Side-chain preferences at a nanobody interface with a nucleotidyltransferase

A loop tryptophan, next to a glutamate, marks the site considered here on a Rhodococcus nucleotidyltransferase. All structures and binding effects are model predictions, and experiments might show something different.

Target sequence, possibly a single domain: MDKSLLRFKSFCEEVLSICDEVGVTPIIYGSLAVRHYTGDESIPVNDLDFLVPDACLGSVLAILNDREIEHSFDSEWRSLILLKGGSKIELDSIELYHPGEHHFDCFDFFGLSLKVIGLTALKAVYDEAAFNDPENPSYKKKCDILRDVPESHLGVVDGPPAAG

Starting nanobody: QVQLAESGGGLVQPGGSLRLSCSASGGDEEIALMGWYRQAPGKQRELVASIFVFGETITNYADSVKGRFTISRDNVEKRVYLEMNNLKPEDTAVYYCNAKVRLGQYWGQGTQVTVSS

Co-folded model of the target and the binder:
Amino acid sequence: MDKSLLRFKSFCEEVLSICDEVGVTPIIYGSLAVRHYTGDESIPVNDLDFLVPDACLGSVLAILNDREIEHSFDSEWRSLILLKGGSKIELDSIELYHPGEHHFDCFDFFGLSLKVIGLTALKAVYDEAAFNDPENPSYKKKCDILRDVPESHLGVVDGPPAAG
Amino acid sequence: QVQLAESGGGLVQPGGSLRLSCSASGGDEEIALMGWYRQAPGKQRELVASIFVFGETITNYADSVKGRFTISRDNVEKRVYLEMNNLKPEDTAVYYCNAKVRLGQYWGQGTQVTVSS
Repeated sequence: MDKSLLRFKSFCEEVLSICDEVGVTPIIYGSLAVRHYTGDESIPVNDLDFLVPDACLGSVLAILNDREIEHSFDSEWRSLILLKGGSKIELDSIELYHPGEHHFDCFDFFGLSLKVIGLTALKAVYDEAAFNDPENPSYKKKCDILRDVPESHLGVVDGPPAAG
Repeated sequence: QVQLAESGGGLVQPGGSLRLSCSASGGDEEIALMGWYRQAPGKQRELVASIFVFGETITNYADSVKGRFTISRDNVEKRVYLEMNNLKPEDTAVYYCNAKVRLGQYWGQGTQVTVSS
């Protein structure tokens, strides 16, 4: 694993702890999930993106306010951005960004076991993103390299995350 | 693709009520979140209220409308409603229906709400 991502470990662990306090296991997606499935270190990972049930965003927000963790909340797009030490972690509403039933996988992130969106769902995300914004080279690249990953990498995981 | 049709705007006196309706049709995309935005002359468009159209009822309101406006849904007819009570002159705006899919959104043509004596 690219050791430059080690900068996220402590912050990621803190975010996992906060999610545990509200009774949810967040699900990684976005560029880190792409790297997990493809092994392609040329995919930049500038932040960590997690899916959480929309109903937990308010509870997480309350904890962040109480602990004075720098954050911002986009109520239109149901996205909570956390900032620490120059690093960004984002919690996004699963109901908005990935509605429906999902399969999940798990992987090791510097000793942390992260739940990750299943490969089929990740492919669908980037297929839709590339279709809706065909001029975005990042979406096209992710769509292209995910297409080459065999479906045999689909893990057996827990069912879809509970709503709230 | 997805088409949104608003209705229910109009002219009303301060303290009055209106009910906006928005229906979604067409398209194969899975709509997750519907809501209402408004734009007054010379102002930015702002979120008024939103509701998830699947699962448990989860709503969000702008602070300026909490307690006066209520958003609701009828998923059988793929329709959302905005009940606007105790209307004030500052609620005067064009109200736009909005529907969000995973990474995109659709807008209605807008309906005028005017609150004036």

Numbering runs sequentially along each chain, without an antibody scheme. Initially, the binder's CDR3 loop spans target Trp77 and the helix bearing Glu128, CDR1 and CDR2 meet target Leu96, and the framework rests against target Glu76. Each mutant derives from the best design so far, the incumbent, and is compared with it.

The mutant K100L/R102S/L103I ranks far lower than the start. These CDR3 swaps remove Lys100, which lies against target Trp77 and Leu96, Arg102, which salt-bridges target Glu128, and Leu103, which meets target Tyr97 and Ala129. The mutant cannot be placed reliably, so its contacts are unknown.

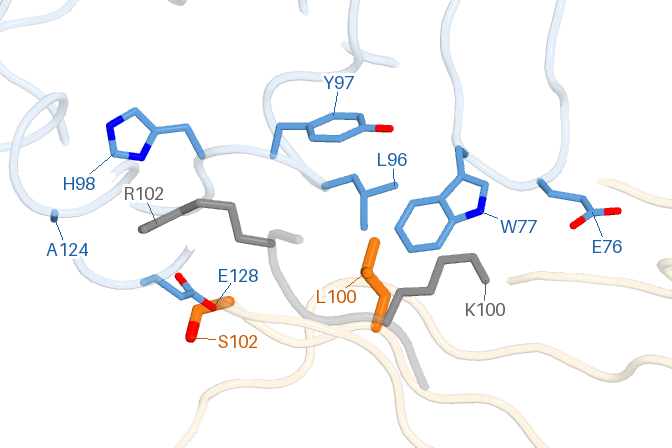
R102S and K100L overlaid on the earlier pose, with old side chains gray, new ones orange and target residues, including Trp77 and Glu128, blue. In every panel, a dashed line is a polar contact in that particular model; only those that persist from model to model count as bonds in the text.

E56G/I58A leaves predicted affinity about the same and is not retained. In CDR2, Glu56 has no stable partner and its replacement only grazes target Glu95, while alanine loses most of Ile58's contact with target Asp54. Neither original side chain appears essential.

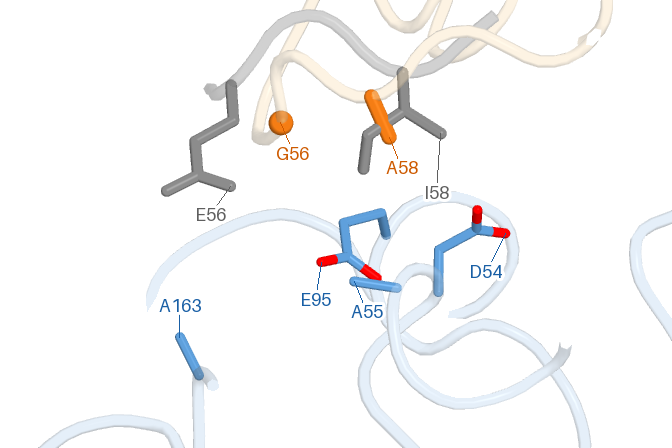
E56G/I58A with target Asp54 and Glu95.

With K100T/R102S, the modelled interface deteriorates sharply, and no dependable pose emerges. Binder Leu103 stays this time, so replacing the two basic residues is damaging enough. Their charge and reach plausibly suit this acidic site.

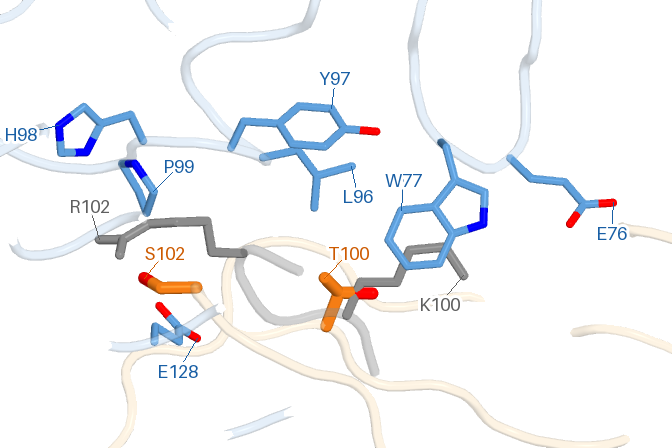
K100T/R102S overlaid on the earlier pose, with target Glu76, Trp77 and Glu128.

E29S/G104A ranks higher and becomes the incumbent. Serine removes a CDR1 negative charge near target Glu128. In CDR3, Gly104 merely brushes target Trp77, whereas alanine settles against target Glu128 and Asn132. Binder Arg102 also gains a backbone hydrogen bond with target Leu96. Reduced repulsion, added packing or both could explain the gain.

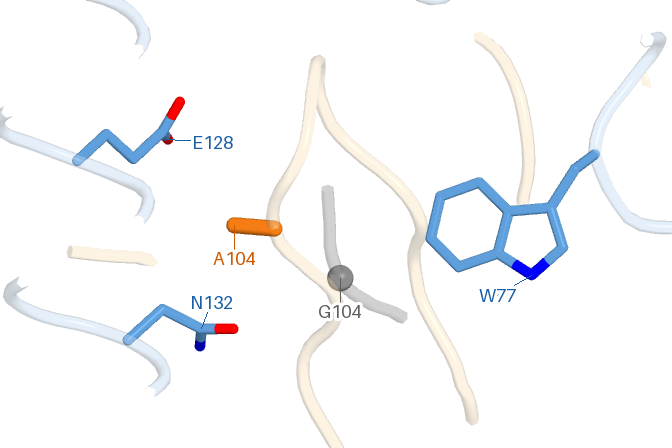
G104A with target Trp77, Glu128 and Asn132.

R102L is predicted to weaken binding. Leucine still contacts target Tyr97 and Val125, but the salt bridge to target Glu128 and the backbone bond to Leu96 disappear. In this background, nonpolar contact apparently cannot repay those losses.

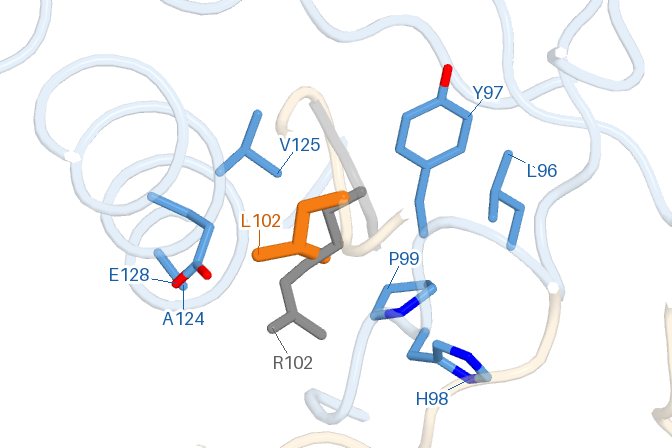
R102L with target Leu96, Tyr97, Val125 and Glu128.

For A32Y/I58D/K100Y, predicted affinity is much lower. No trustworthy pose shows why. Tyrosine may crowd CDR1 where Ala32 skims target Glu95, aspartate may repel target Asp54, and the binder again loses its lysine against target Trp77.

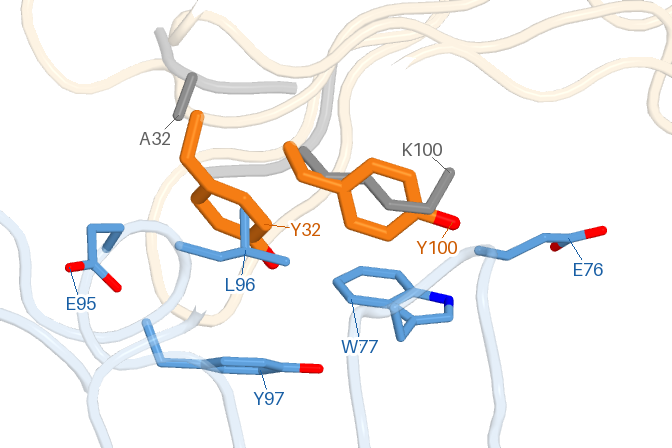
A32Y and K100Y overlaid on the earlier pose, with target Trp77, Glu95 and Leu96.

F52T/F54Y/K100Y ranks far lower, also without a reliable placement. Threonine removes the CDR2 ring that covers target Asp54, Arg78, Glu95 and Leu96, while binder Phe54, beside target Glu95, acquires a hydroxyl. Every mutant lacking Lys100 has fared badly, although none isolates that loss.

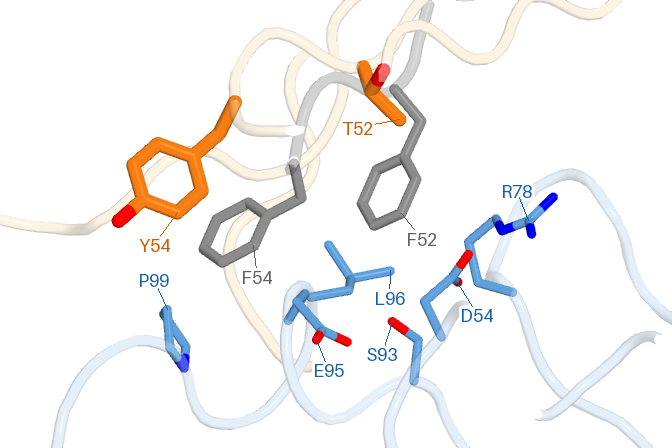
F52T and F54Y overlaid on the earlier pose, with target Asp54, Arg78, Glu95 and Leu96.

L33H/Q105I ranks level with the incumbent, which stays. Histidine preserves the CDR1 contact with target Leu96 and adds a hydrogen bond to the backbone of target Glu76. In CDR3, isoleucine keeps glutamine's packing against target Trp77 and its backbone bond to Asn132. The added bond brings no evident net benefit.

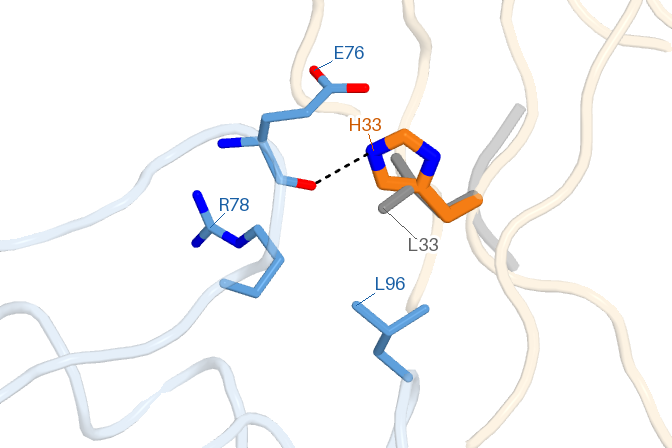
L33H with target Glu76, Arg78 and Leu96.

With E30L, the modelled interface deteriorates. Glu30 in CDR1 has no persistent partner, and leucine scarcely reaches target Pro99. Meanwhile, binder Leu47 and Phe52 lose their packing against target Glu76 and Glu95, respectively. The leucine seems to find too little surface to bury itself against.

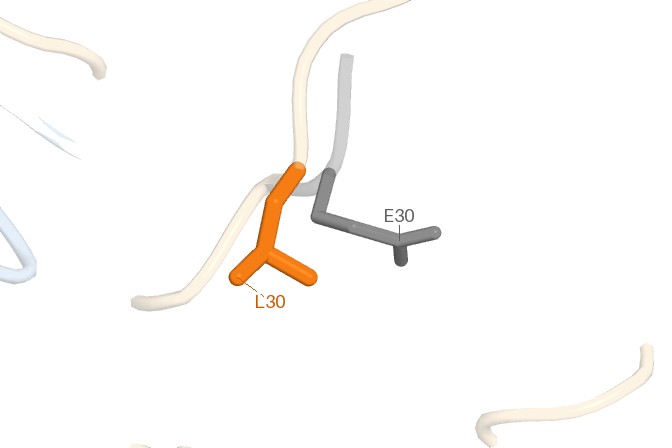
E30L, with no target residue close enough to be drawn.

V101S is predicted to strengthen binding and is carried forward. Valine makes only glancing contact with target Leu96 and Glu128, whereas serine hydrogen-bonds to that glutamate, as binder Ser29 now does too. A small hydroxyl at this CDR3 position probably suits the carboxylate better than a branched hydrocarbon.

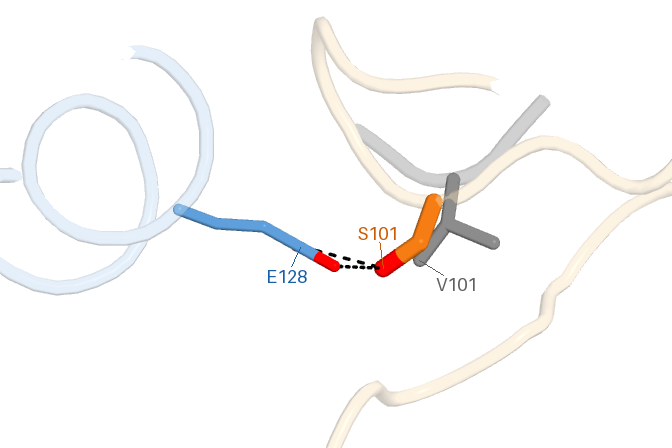
V101S with target Glu128.

The mutant S101Y/Y106L ranks far lower. Both original CDR3 residues hydrogen-bond to target Glu128, and neither replacement does: Tyr101 simply leans on it, and Leu106 lies against target Asn132. Binder Ser29 loses its bond as well, suggesting a cost to depriving the glutamate of donors.

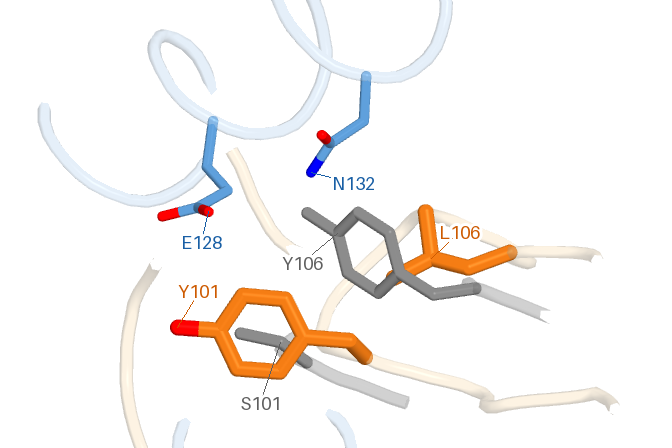
S101Y/Y106L with target Glu128 and Asn132.

After L33N, predicted affinity is much lower. Like the tolerated histidine, asparagine touches target Leu96 and bonds to the backbone of target Glu76, so its own contacts do not explain the drop. The smaller polar side chain may unsettle nearby loops, since binder Ser29, Ala32 and Phe54 all lose contacts.

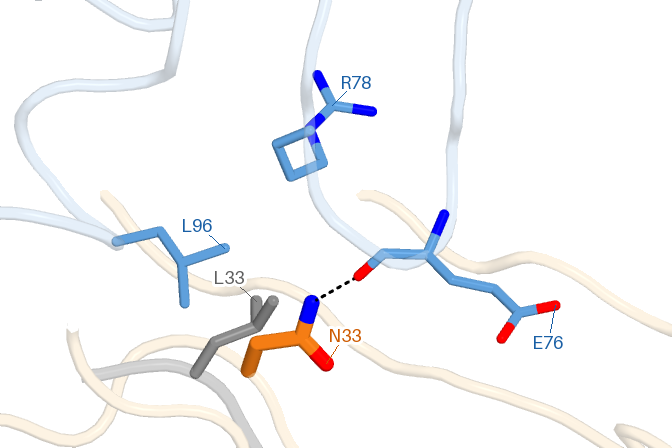
L33N with target Glu76, Arg78 and Leu96.

S101A/R102G is predicted to weaken binding. Glycine retains the backbone bond to target Leu96 but gives up arginine's salt bridge and its packing against target Tyr97, Ala124 and Val125. Alanine cannot supply serine's hydrogen bond to target Glu128. Either swap could be responsible.

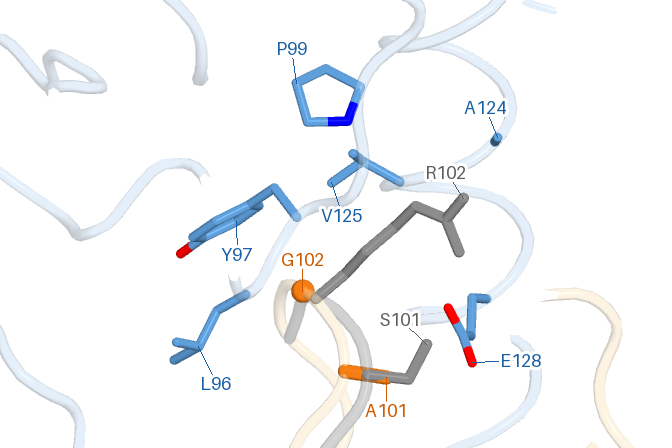
S101A/R102G with target Leu96, Tyr97, Val125 and Glu128.

F54M leaves the ranking essentially unchanged and is not adopted. Methionine rests against target Pro99 as phenylalanine does, suggesting that either nonpolar side chain serves at this CDR2 position.

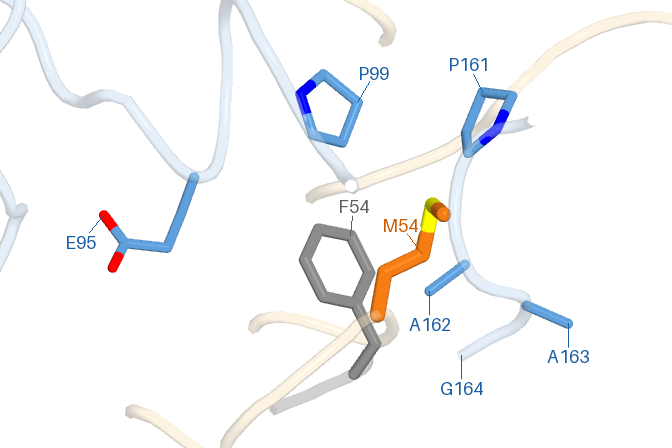
F54M with target Glu95, Pro99 and Pro161 to Gly164.

With E30L/E56S/R102L, the modelled interface improves, giving a new incumbent. Binder Leu102 forfeits the salt bridge but nestles against target Tyr29, Leu51, Leu96 and Val125, keeping the backbone bond. Where Glu30 only grazes target Pro99, Leu30 covers it along with target Ala124, Val125 and Glu128. Ser56, like the glutamate it replaces, has no steady partner.

Each leucine ranks lower alone in an earlier background, so the two may cooperate, with Leu30 taking over surface that arginine occupied while Leu102 enters a hydrophobic patch. Binder Ser101 may also make the salt bridge dispensable, and a contribution from E56S cannot be excluded.

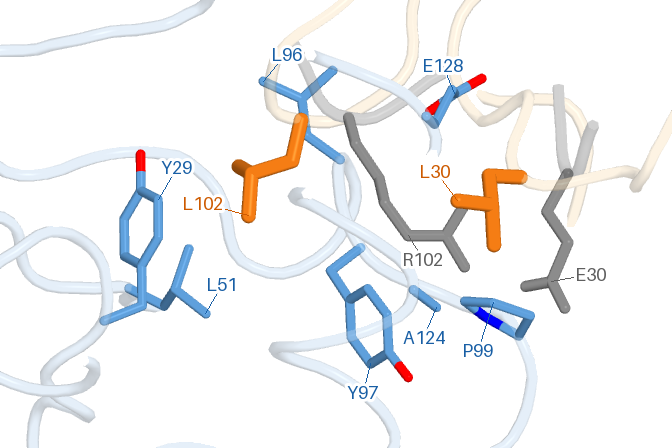
E30L and R102L with target Tyr29, Leu51, Leu96, Pro99 and Glu128.

F52N/S101R ranks lower. Asparagine trades the phenyl ring's broad contact with target Asp54, Arg78, Glu95 and Leu96 for a hydrogen bond to Asp54. Arginine replaces serine's bond to target Glu128 with a salt bridge and bonds to the backbone of target Tyr97, but binder Leu30 loses part of its helix contact. Lost packing plausibly outweighs the polar gains.

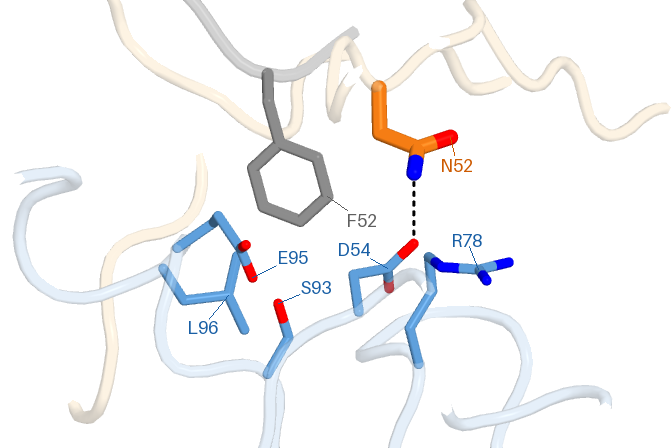
F52N with target Asp54, Arg78, Glu95 and Leu96.

The best design overall carries E29S/E30L/E56S/V101S/R102L/G104A, ranks far higher than the start and has a confidently predicted interface.

Final sequence: QVQLAESGGGLVQPGGSLRLSCSASGGDSLIALMGWYRQAPGKQRELVASIFVFGSTITNYADSVKGRFTISRDNVEKRVYLEMNNLKPEDTAVYYCNAKSLLAQYWGQGTQVTVSS

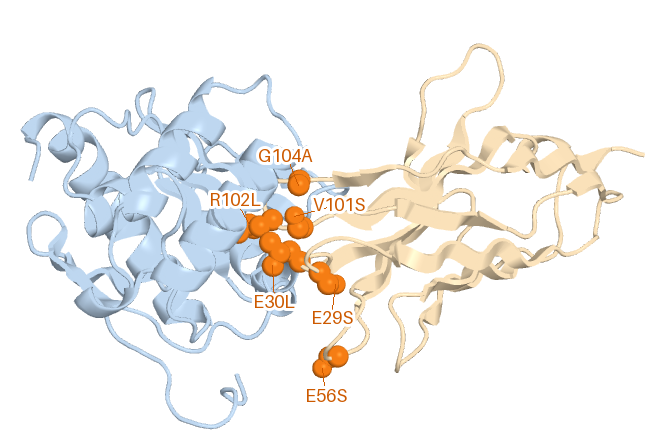
The final complex, with the target pale blue, the binder pale orange and side chains that differ from the start as orange spheres.

Against this target, the predictions favor nonpolar packing around Leu96 and Val125 and hydrogen-bond donors around Glu128. On the binder, that means a ring at position 52, leucine or perhaps histidine at 33, and leucines at 30 and 102 together, with Leu103 alongside. Binder Ser101 and Tyr106 supply the donors, while an uncharged residue at 29 and alanine at 104 are favored as a pair. Binder Lys100 appears worth keeping against target Trp77, and framework Tyr37 and Leu47 hold target Glu76. Binder positions 54, 56, 58 and 105 seem more tolerant.

The predictions disfavor asparagine at binder position 33, either new leucine introduced without its supporting swaps, and combinations that shrink residue 102 to serine or glycine, put bulk at 101 or remove the ring at 52. A new hydrogen bond appears useful chiefly when the surrounding packing survives.